User: A tryptophan sits on a strand near the C-terminus of the target, UPF0102 protein CWE09_08015 from Aliidiomarina. How does this nanobody meet the site around it?

Target: MNTRSTGTFYENKAESYLCRQGLTLVERNFRLSGGEIDLIMRDQEFWVFVEVKYRADSSTEHPLGQIRHTQLSRIKRSAKVYLYSKGLSEYLTPCRFDVVAITAYPADIIWLPNAF

Starting nanobody: QVQLVESGGGLVQPGGSLRLSCAASGFTGSVLLMGWYRQAPGKQRELVARFYSNGRTNYADSVKGRFTISGDNAKNTVYLQMNSLKPEDTAVYYCNAYIRFPDSGRLFEEYWGQGTQVTVSS

A model of the two together, with the target as the first chain:
Amino acid sequence: MNTRSTGTFYENKAESYLCRQGLTLVERNFRLSGGEIDLIMRDQEFWVFVEVKYRADSSTEHPLGQIRHTQLSRIKRSAKVYLYSKGLSEYLTPCRFDVVAITAYPADIIWLPNAF
Amino acid sequence: QVQLVESGGGLVQPGGSLRLSCAASGFTGSVLLMGWYRQAPGKQRELVARFYSNGRTNYADSVKGRFTISGDNAKNTVYLQMNSLKPEDTAVYYCNAYIRFPDSGRLFEEYWGQGTQVTVSS
Repeated sequence: MNTRSTGTFYENKAESYLCRQGLTLVERNFRLSGGEIDLIMRDQEFWVFVEVKYRADSSTEHPLGQIRHTQLSRIKRSAKVYLYSKGLSEYLTPCRFDVVAITAYPADIIWLPNAF
Repeated sequence: QVQLVESGGGLVQPGGSLRLSCAASGFTGSVLLMGWYRQAPGKQRELVARFYSNGRTNYADSVKGRFTISGDNAKNTVYLQMNSLKPEDTAVYYCNAYIRFPDSGRLFEEYWGQGTQVTVSS
């Protein structure tokens, strides 16, 4: 039995979806003190930082409703650190922040490029 | 008060066409995406088509090539042109929208219309 969390399953689903849309995976679950980025991908010249949200069953709140502005500030800060670690300027490097929201009932994937 | 107003449903013969529209009003936020879901009796609600404010679209496999979604961002309105209709397209069609409000603690808020009946019957 796979001991991975439900979150890993949906992150893999989001990754697969984005790859079918032409993006290329760079890194999963980039972790720093103070923040995490679920997926880091490339779309041509863009570095794409992806937040994955999901609803696995009968919860009434849609995954897009789970996203708070305060959470997004941490992702943006982590992306700045990531770019710096690659020797890249946050101001000169094309990058964007995408959201992928996945539900099971109904089965659906919403991809919001440049969401924040 | 956010309102999603749907129109264009009705009864049509197989092979016929209908055009649905949905207009979002009553707010100061930005519409990020709008779309159509449908629910037939005894079935789960399913995505039909989605229009993003940047012009990107999505379609369910069952409607590709027959349905076309388009939007008018200035009017916060989405249209669904349904051609070559089949009896299995019979359902209540619901408009859906995700709206960003600058003063909200959440990134997006979700809204649904009341639904419009589409019936395809010989």

Model: All structures and outcomes here are computed predictions, with nothing measured in an assay. Numbering runs sequentially along each chain, without an antibody scheme.

The binder's CDR2 loop lies along that strand, with Arg50 forming a salt bridge to target Asp108, and Tyr52 and Arg56 resting against target Trp111. CDR3 covers the target's stretch from Glu61 to Leu72 and reaches its C-terminal residues. Each step is compared with the best design so far.

User: What does Y52E do to the starting design?

Model: It scores about the same, so it is not kept. Tyr52 lies against target Trp111 and Leu112 and hydrogen-bonds to the Trp111 backbone, whereas glutamate only grazes Trp111 and Pro113. The contacts do not explain why losing the ring costs so little.

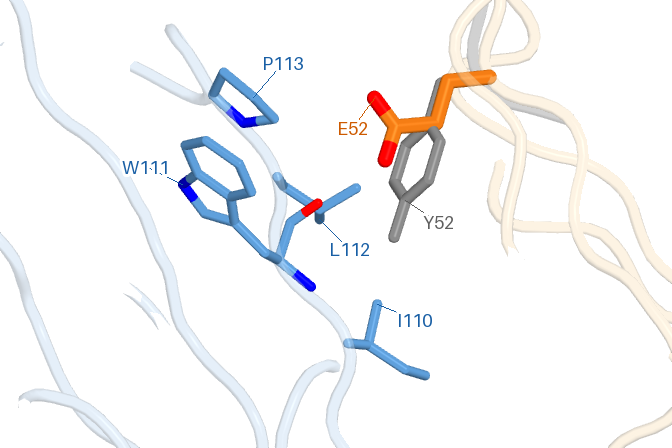
Y52E, with the old side chain gray, the new one orange, and target Trp111, Leu112 and Pro113 blue. Only one of the repeated predictions is pictured each time, with dashes for its possible hydrogen bonds; some don't hold up in repeat predictions, and the text doesn't count them.

User: What about L33I with R100L?

Model: The pair is predicted to bind more weakly. Leu33 in CDR1 touches target Leu112, and Arg100 in CDR3 hydrogen-bonds to the backbone of target Ala115. A leucine side chain cannot make that bond, but the variant has no reliable placement, and either mutation could be responsible.

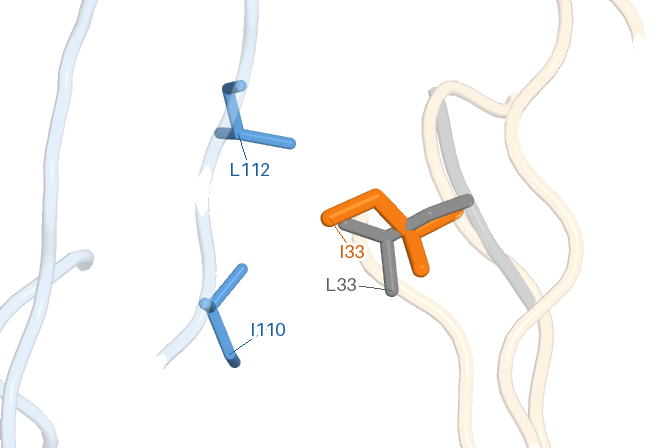
L33I, overlaid on the earlier pose, beside target Ile110 and Leu112.

User: And Y98M with L107S, both in CDR3?

Model: This scores below the starting design. Tyr98 hydrogen-bonds to target His62 and contacts Leu64 and Ile110, while the binder's Leu107 nestles among target Ile67, Leu72 and Phe116. The new pose is uncertain, though losing the ring and the leucine plausibly leaves hydrophobic surface uncovered.

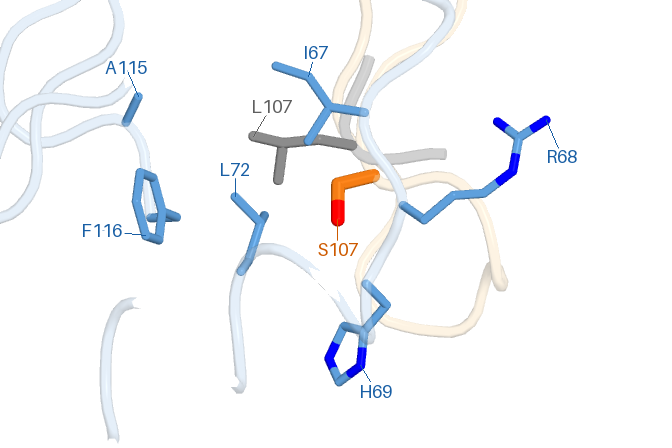
L107S among target Ile67, Leu72 and Phe116.

User: How does N54Q in CDR2 fare?

Model: It is expected to enhance affinity and is carried forward. Asn54 only brushes target Pro113, and the longer glutamine finds no lasting partner. The binder also loses hydrogen bonds from Tyr37 to target Asp108 and from Tyr52 to target Trp111, so the contacts leave the gain unexplained.

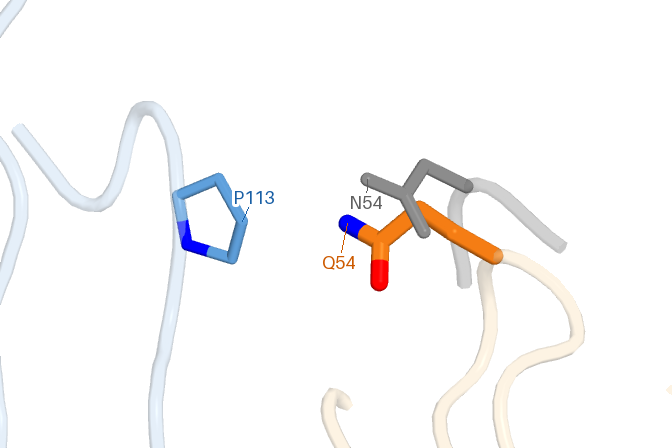
N54Q near target Pro113.

User: What happens with L107I and E109S?

Model: The variant scores below the N54Q design. Ile107 contacts target Arg68, His69 and Leu72 but lacks the leucine's backbone hydrogen bond to Ile67. Binder position 109 has no stable contact before or after. The lost bond or the changed charge could matter, and this step cannot separate them.

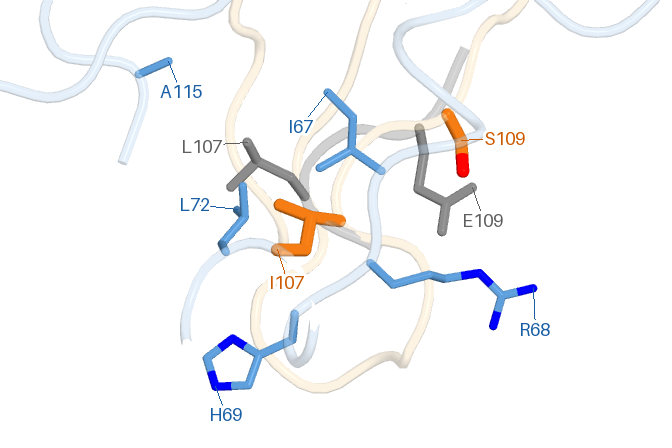
L107I and E109S, with target Ile67, Arg68, His69 and Leu72.

User: How about R50L with Y52F?

Model: Binding is predicted to be far weaker, with no dependable pose. Leucine cannot replace Arg50's salt bridge to target Asp108, which is a plausible cost. However, Tyr52, here against target Ile110 and Leu112, loses its hydroxyl at the same time.

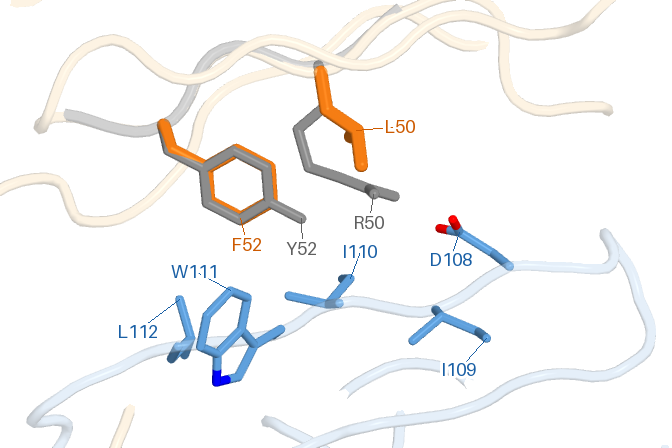
R50L and Y52F, overlaid on the earlier pose, along target Asp108 to Leu112.

User: What do R56L and G105P do together?

Model: They are expected to reduce affinity. Arg56 hydrogen-bonds to the backbone of target Trp111, while leucine there holds on to nothing. Pro105 keeps the glycine's backbone bond to target His69. That points toward the lost arginine, although proline could also strain CDR3.

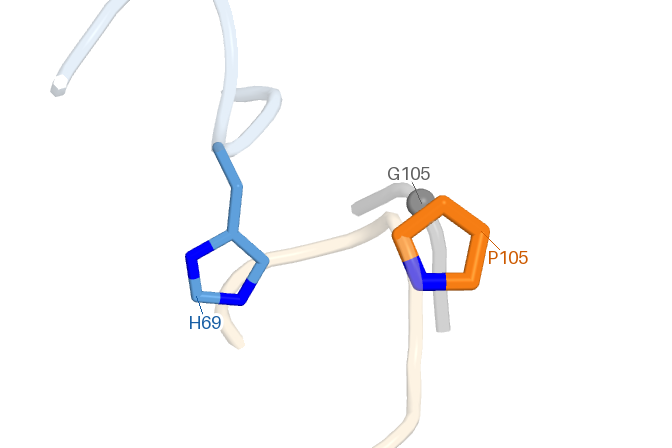
G105P beside target His69.

User: And L33P with L107I?

Model: This pair is predicted to bind more tightly, and both join N54Q in the best design so far. Pro33 sits against target Leu112, which the leucine only skimmed. Ile107 gives up the backbone bond to target Ile67 but contacts Ile67, Arg68, His69 and Leu72.

The pose also shifts: binder Tyr52 now hydrogen-bonds to target Tyr17 and leans on Trp111, and binder Tyr37 regains its bond to target Asp108. Since L107I was earlier part of a losing pair, proline may be reshaping CDR1 helpfully, but neither mutation is tested alone.

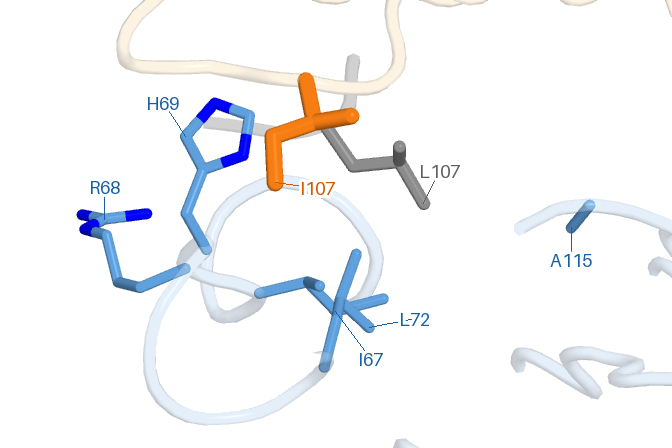
L107I with target Ile67, Arg68, His69 and Leu72.

User: What does R56F do by itself?

Model: It scores far below the best design so far. In the shifted pose, Arg56 forms a salt bridge with target Asp43, hydrogen-bonds to the Gln21 backbone and lies on Trp111, despite the target's Arg96 nearby. The variant cannot be placed reliably. Phenylalanine could cover a tryptophan, so the polar interactions are probably what it misses.

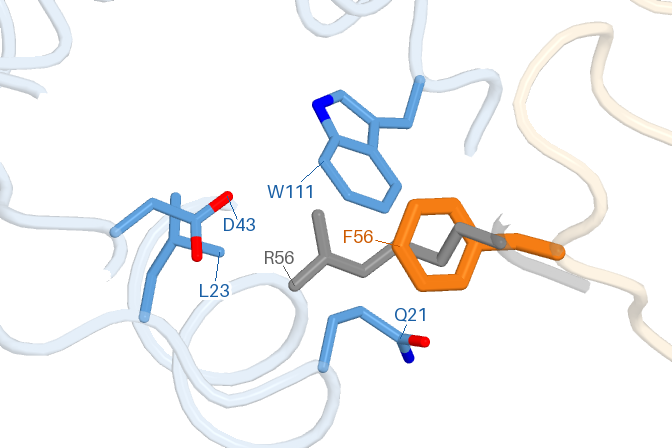
R56F near target Gln21, Asp43 and Trp111.

User: What about Y52F with E110D?

Model: A large drop in affinity is expected, and the pose is unresolved. Phenylalanine lacks the hydroxyl that bonds to target Tyr17. Binder Glu110 only grazes target His62, making position 52 the likelier cause, though the shorter aspartate may contribute.

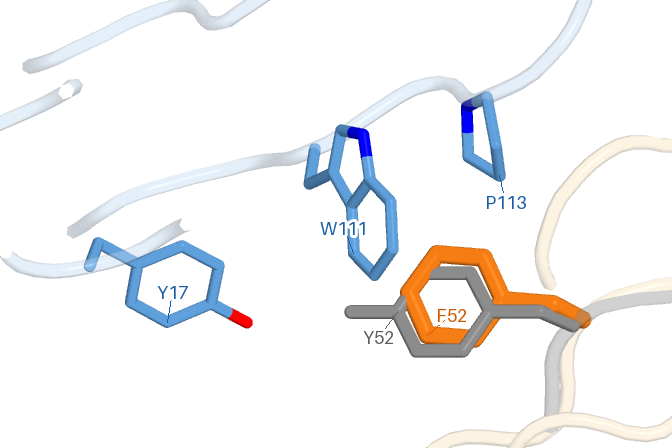
Y52F, overlaid on the earlier pose, with target Tyr17, Trp111 and Pro113.

User: And S104D in CDR3?

Model: It is predicted to bind more weakly. The Ser104 backbone hydrogen-bonds to target His69, whereas aspartate makes no lasting contact. Binder Pro102 also loses its bond to His69, and Ile107 comes away from target Ile67 and Arg68, suggesting that the charged side chain unsettles the loop.

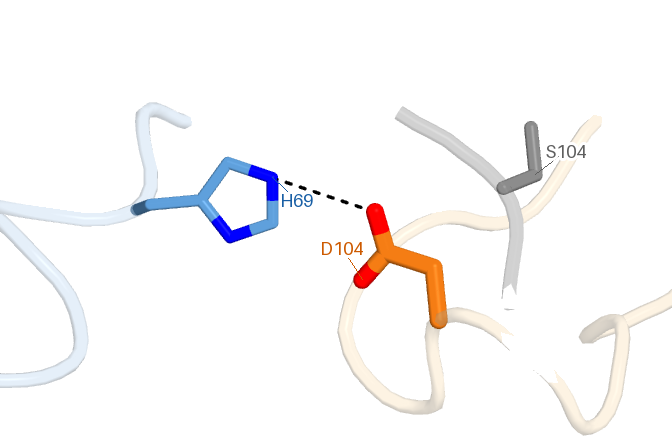
S104D near target His69, with the old binder overlaid on the new pose.

User: How do P33A and R100V fare?

Model: They score far below the best design so far, leaving no trustworthy pose. Alanine frees the backbone where proline meets target Leu112, and valine cannot reproduce the arginine's hydrogen bond to the backbone of target Ala115. Either loss might explain the drop.

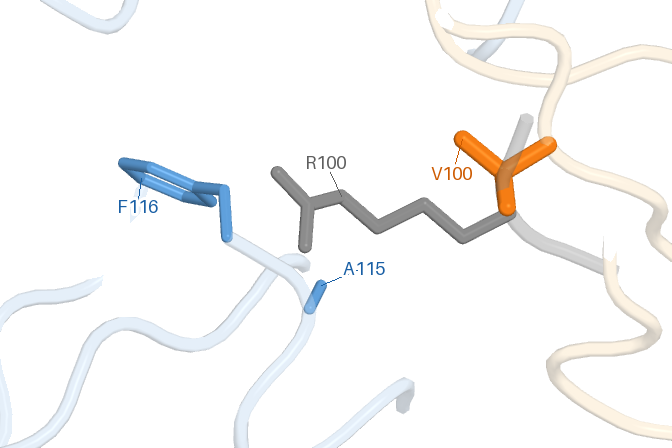
R100V beside target Ala115 and Phe116.

User: What if Y52F comes with F108M?

Model: Much weaker binding is predicted. Phe108 in CDR3 fills a hydrophobic patch formed by target Leu64, Ile67, Leu112 and Ala115. Flexible methionine may fill it less well, while position 52 again cannot bond to target Tyr17. The new contacts are too uncertain to read.

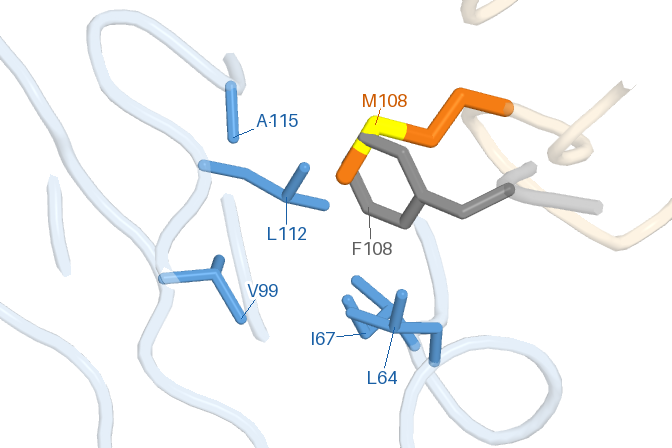
F108M among target Leu64, Ile67, Leu112 and Ala115.

User: And L32F with Y52S?

Model: These are expected to reduce affinity sharply, and no clear pose emerges. Leu32 in CDR1 touches target Leu112, where phenylalanine may be too bulky. Serine is probably too short to replace Tyr52 against target Tyr17, Trp111 and Pro113.

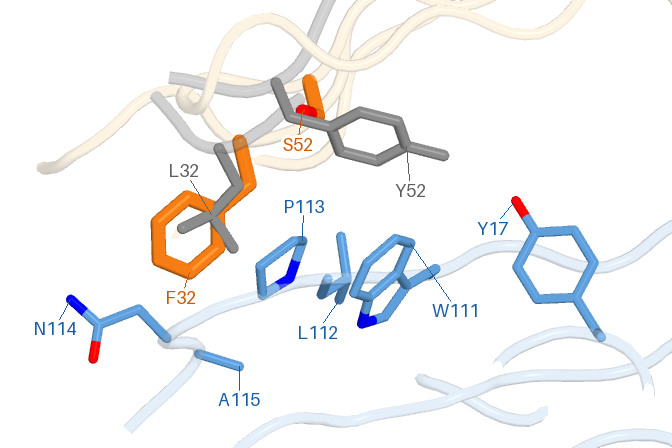
L32F and Y52S, with target Tyr17, Trp111, Leu112 and Pro113.

User: What comes of Q54N with G105N?

Model: The pair scores far above the best design so far, and both are kept. The restored Asn54 rests against target Pro113, where glutamine had no stable contact, and neighboring binder Ser53 gains a hydrogen bond to the Pro113 backbone. Asn105, like the glycine, only brushes target Ile67 and Arg68.

Glutamine was favored at position 54 earlier, so the shorter amide may suit the shifted pose specifically. An effect of Asn105 on loop shape cannot be excluded.

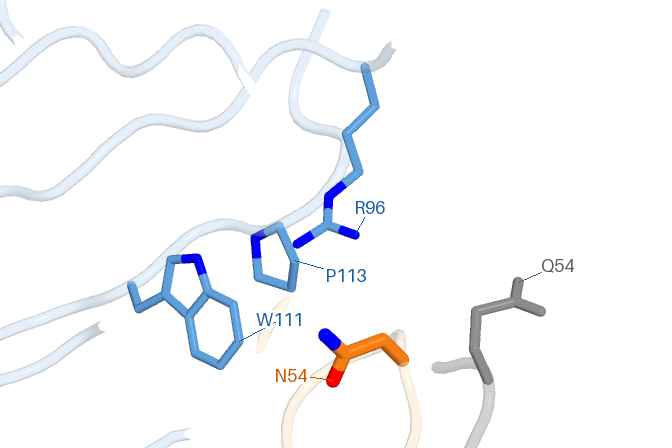
Q54N with target Arg96, Trp111 and Pro113.

User: What about S104I and F108H?

Model: The variant is predicted to bind far more weakly. Ile104 loses the serine's backbone bond to target His69. His108 still meets target Leu112 and Ala115 but no longer Leu64 or Ile67, consistent with a smaller, polar ring suiting that patch poorly. Binder Ser53 and Asn54 also let go of target Pro113.

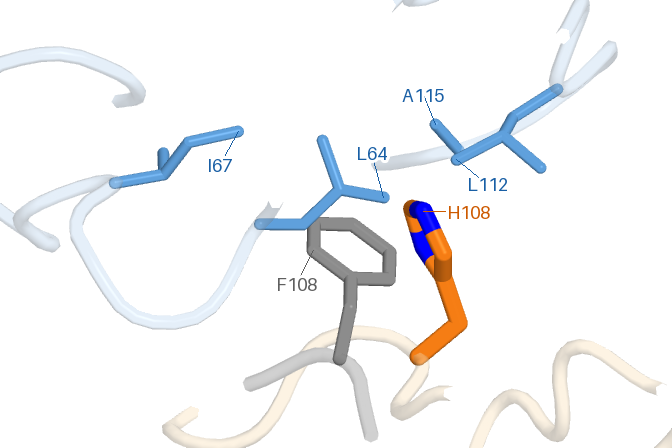
F108H with target Leu64, Ile67, Leu112 and Ala115.

User: And Y52F with R56Y?

Model: This scores far below the best design so far, without a credible pose. It removes both the hydroxyl that bonds to target Tyr17 and the positive charge that pairs with target Asp43. Aromatic bulk apparently cannot substitute for this polar network.

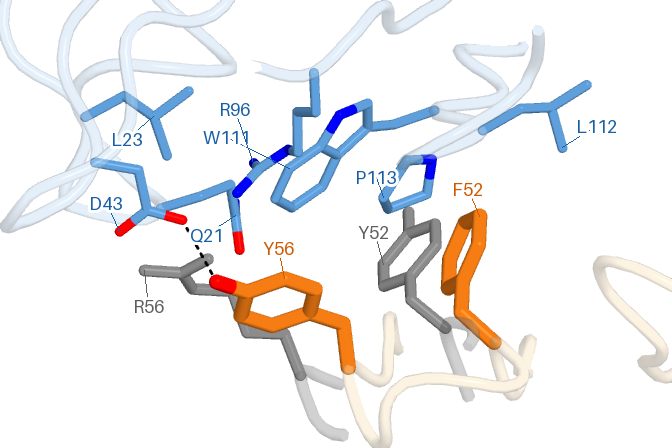
Y52F and R56Y near target Gln21, Asp43, Trp111 and Pro113.

User: How do P33W and R100E do?

Model: They are expected to reduce affinity greatly. Tryptophan may crowd the spot where proline meets target Leu112, and glutamate cannot donate the arginine's hydrogen bond to target Ala115. Both are inferences, since the variant's placement is uncertain.

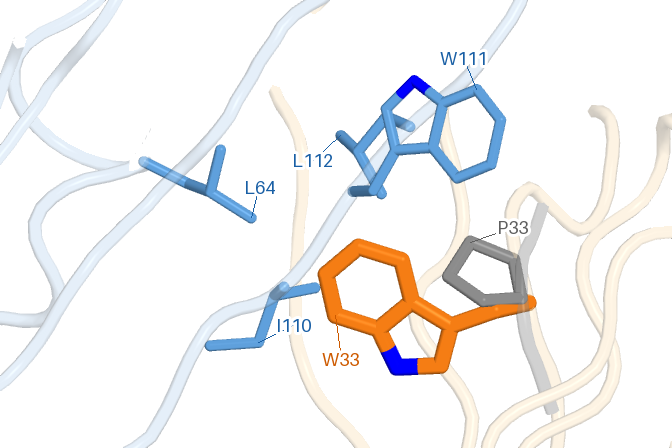
P33W, overlaid on the earlier pose, near target Leu64, Ile110 and Leu112.

User: What about S53R with Y98F?

Model: Far weaker binding is predicted. Arg53 loses the serine's bond to the backbone of target Pro113. Binder Tyr52 and Asn54 leave that proline too, and the bond to target Tyr17 disappears. Phe98 keeps target Leu64 and Ile110 but trades Leu112 for His62. Disruption of CDR2 looks likely, though neither mutation is isolated.

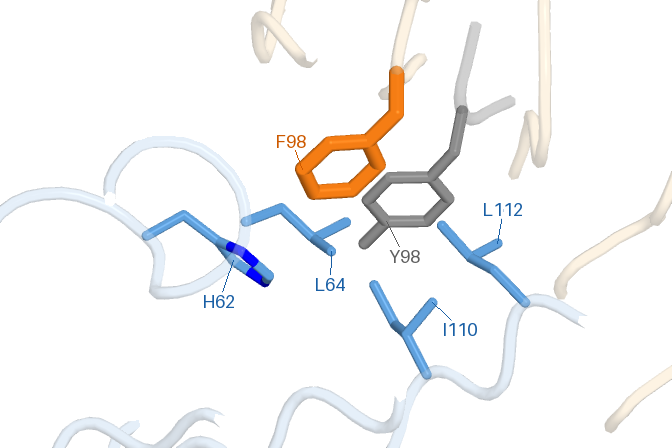
Y98F among target His62, Leu64, Ile110 and Leu112.

User: Which design is best overall?

Model: The one carrying L33P, G105N and L107I, with position 54 back to asparagine. It scores far above the start, and its predicted interface is moderately confident.

Final design: QVQLVESGGGLVQPGGSLRLSCAASGFTGSVLPMGWYRQAPGKQRELVARFYSNGRTNYADSVKGRFTISGDNAKNTVYLQMNSLKPEDTAVYYCNAYIRFPDSNRIFEEYWGQGTQVTVSS

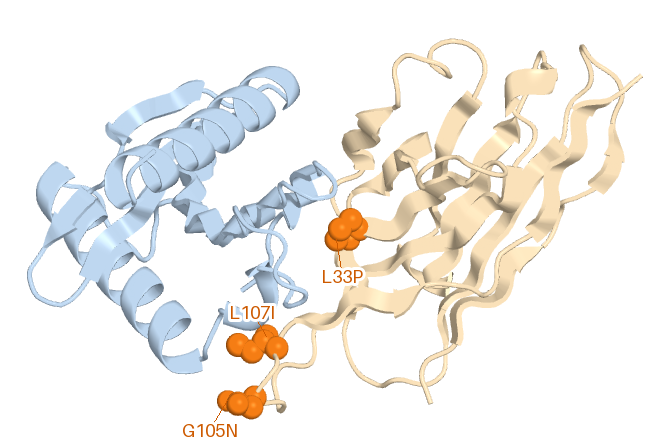
The final complex, with the target pale blue, the binder pale orange and side chains that differ from the start as orange spheres.

User: So what does this target want from a binder?

Model: The predictions favor polar anchors around a hydrophobic center. In CDR2, that means Arg56 for target Asp43 and Gln21, Arg50 for target Asp108, and compact Ser53 and Asn54 beside target Pro113. Tyr52 appears valuable once it reaches target Tyr17, although it is replaceable in the starting pose.

At the center, they favor Leu32 and Pro33 against target Leu112, with aromatic Tyr98 and Phe108 over target Leu64 and its neighbors. Elsewhere, CDR3 offers aliphatic Ile107 to target Leu72, Arg100 to the backbone of target Ala115, and the backbone of Pro102 and Ser104 to target His69.

The clearest things to avoid are phenylalanine at binder position 56 and aspartate at 104, each tested alone. With less certainty, because the mutations come in pairs, the predictions also disfavor removing Arg50, Arg100 or the Tyr52 hydroxyl, adding bulk at 32, 33 or 53, and making position 108 more polar or flexible.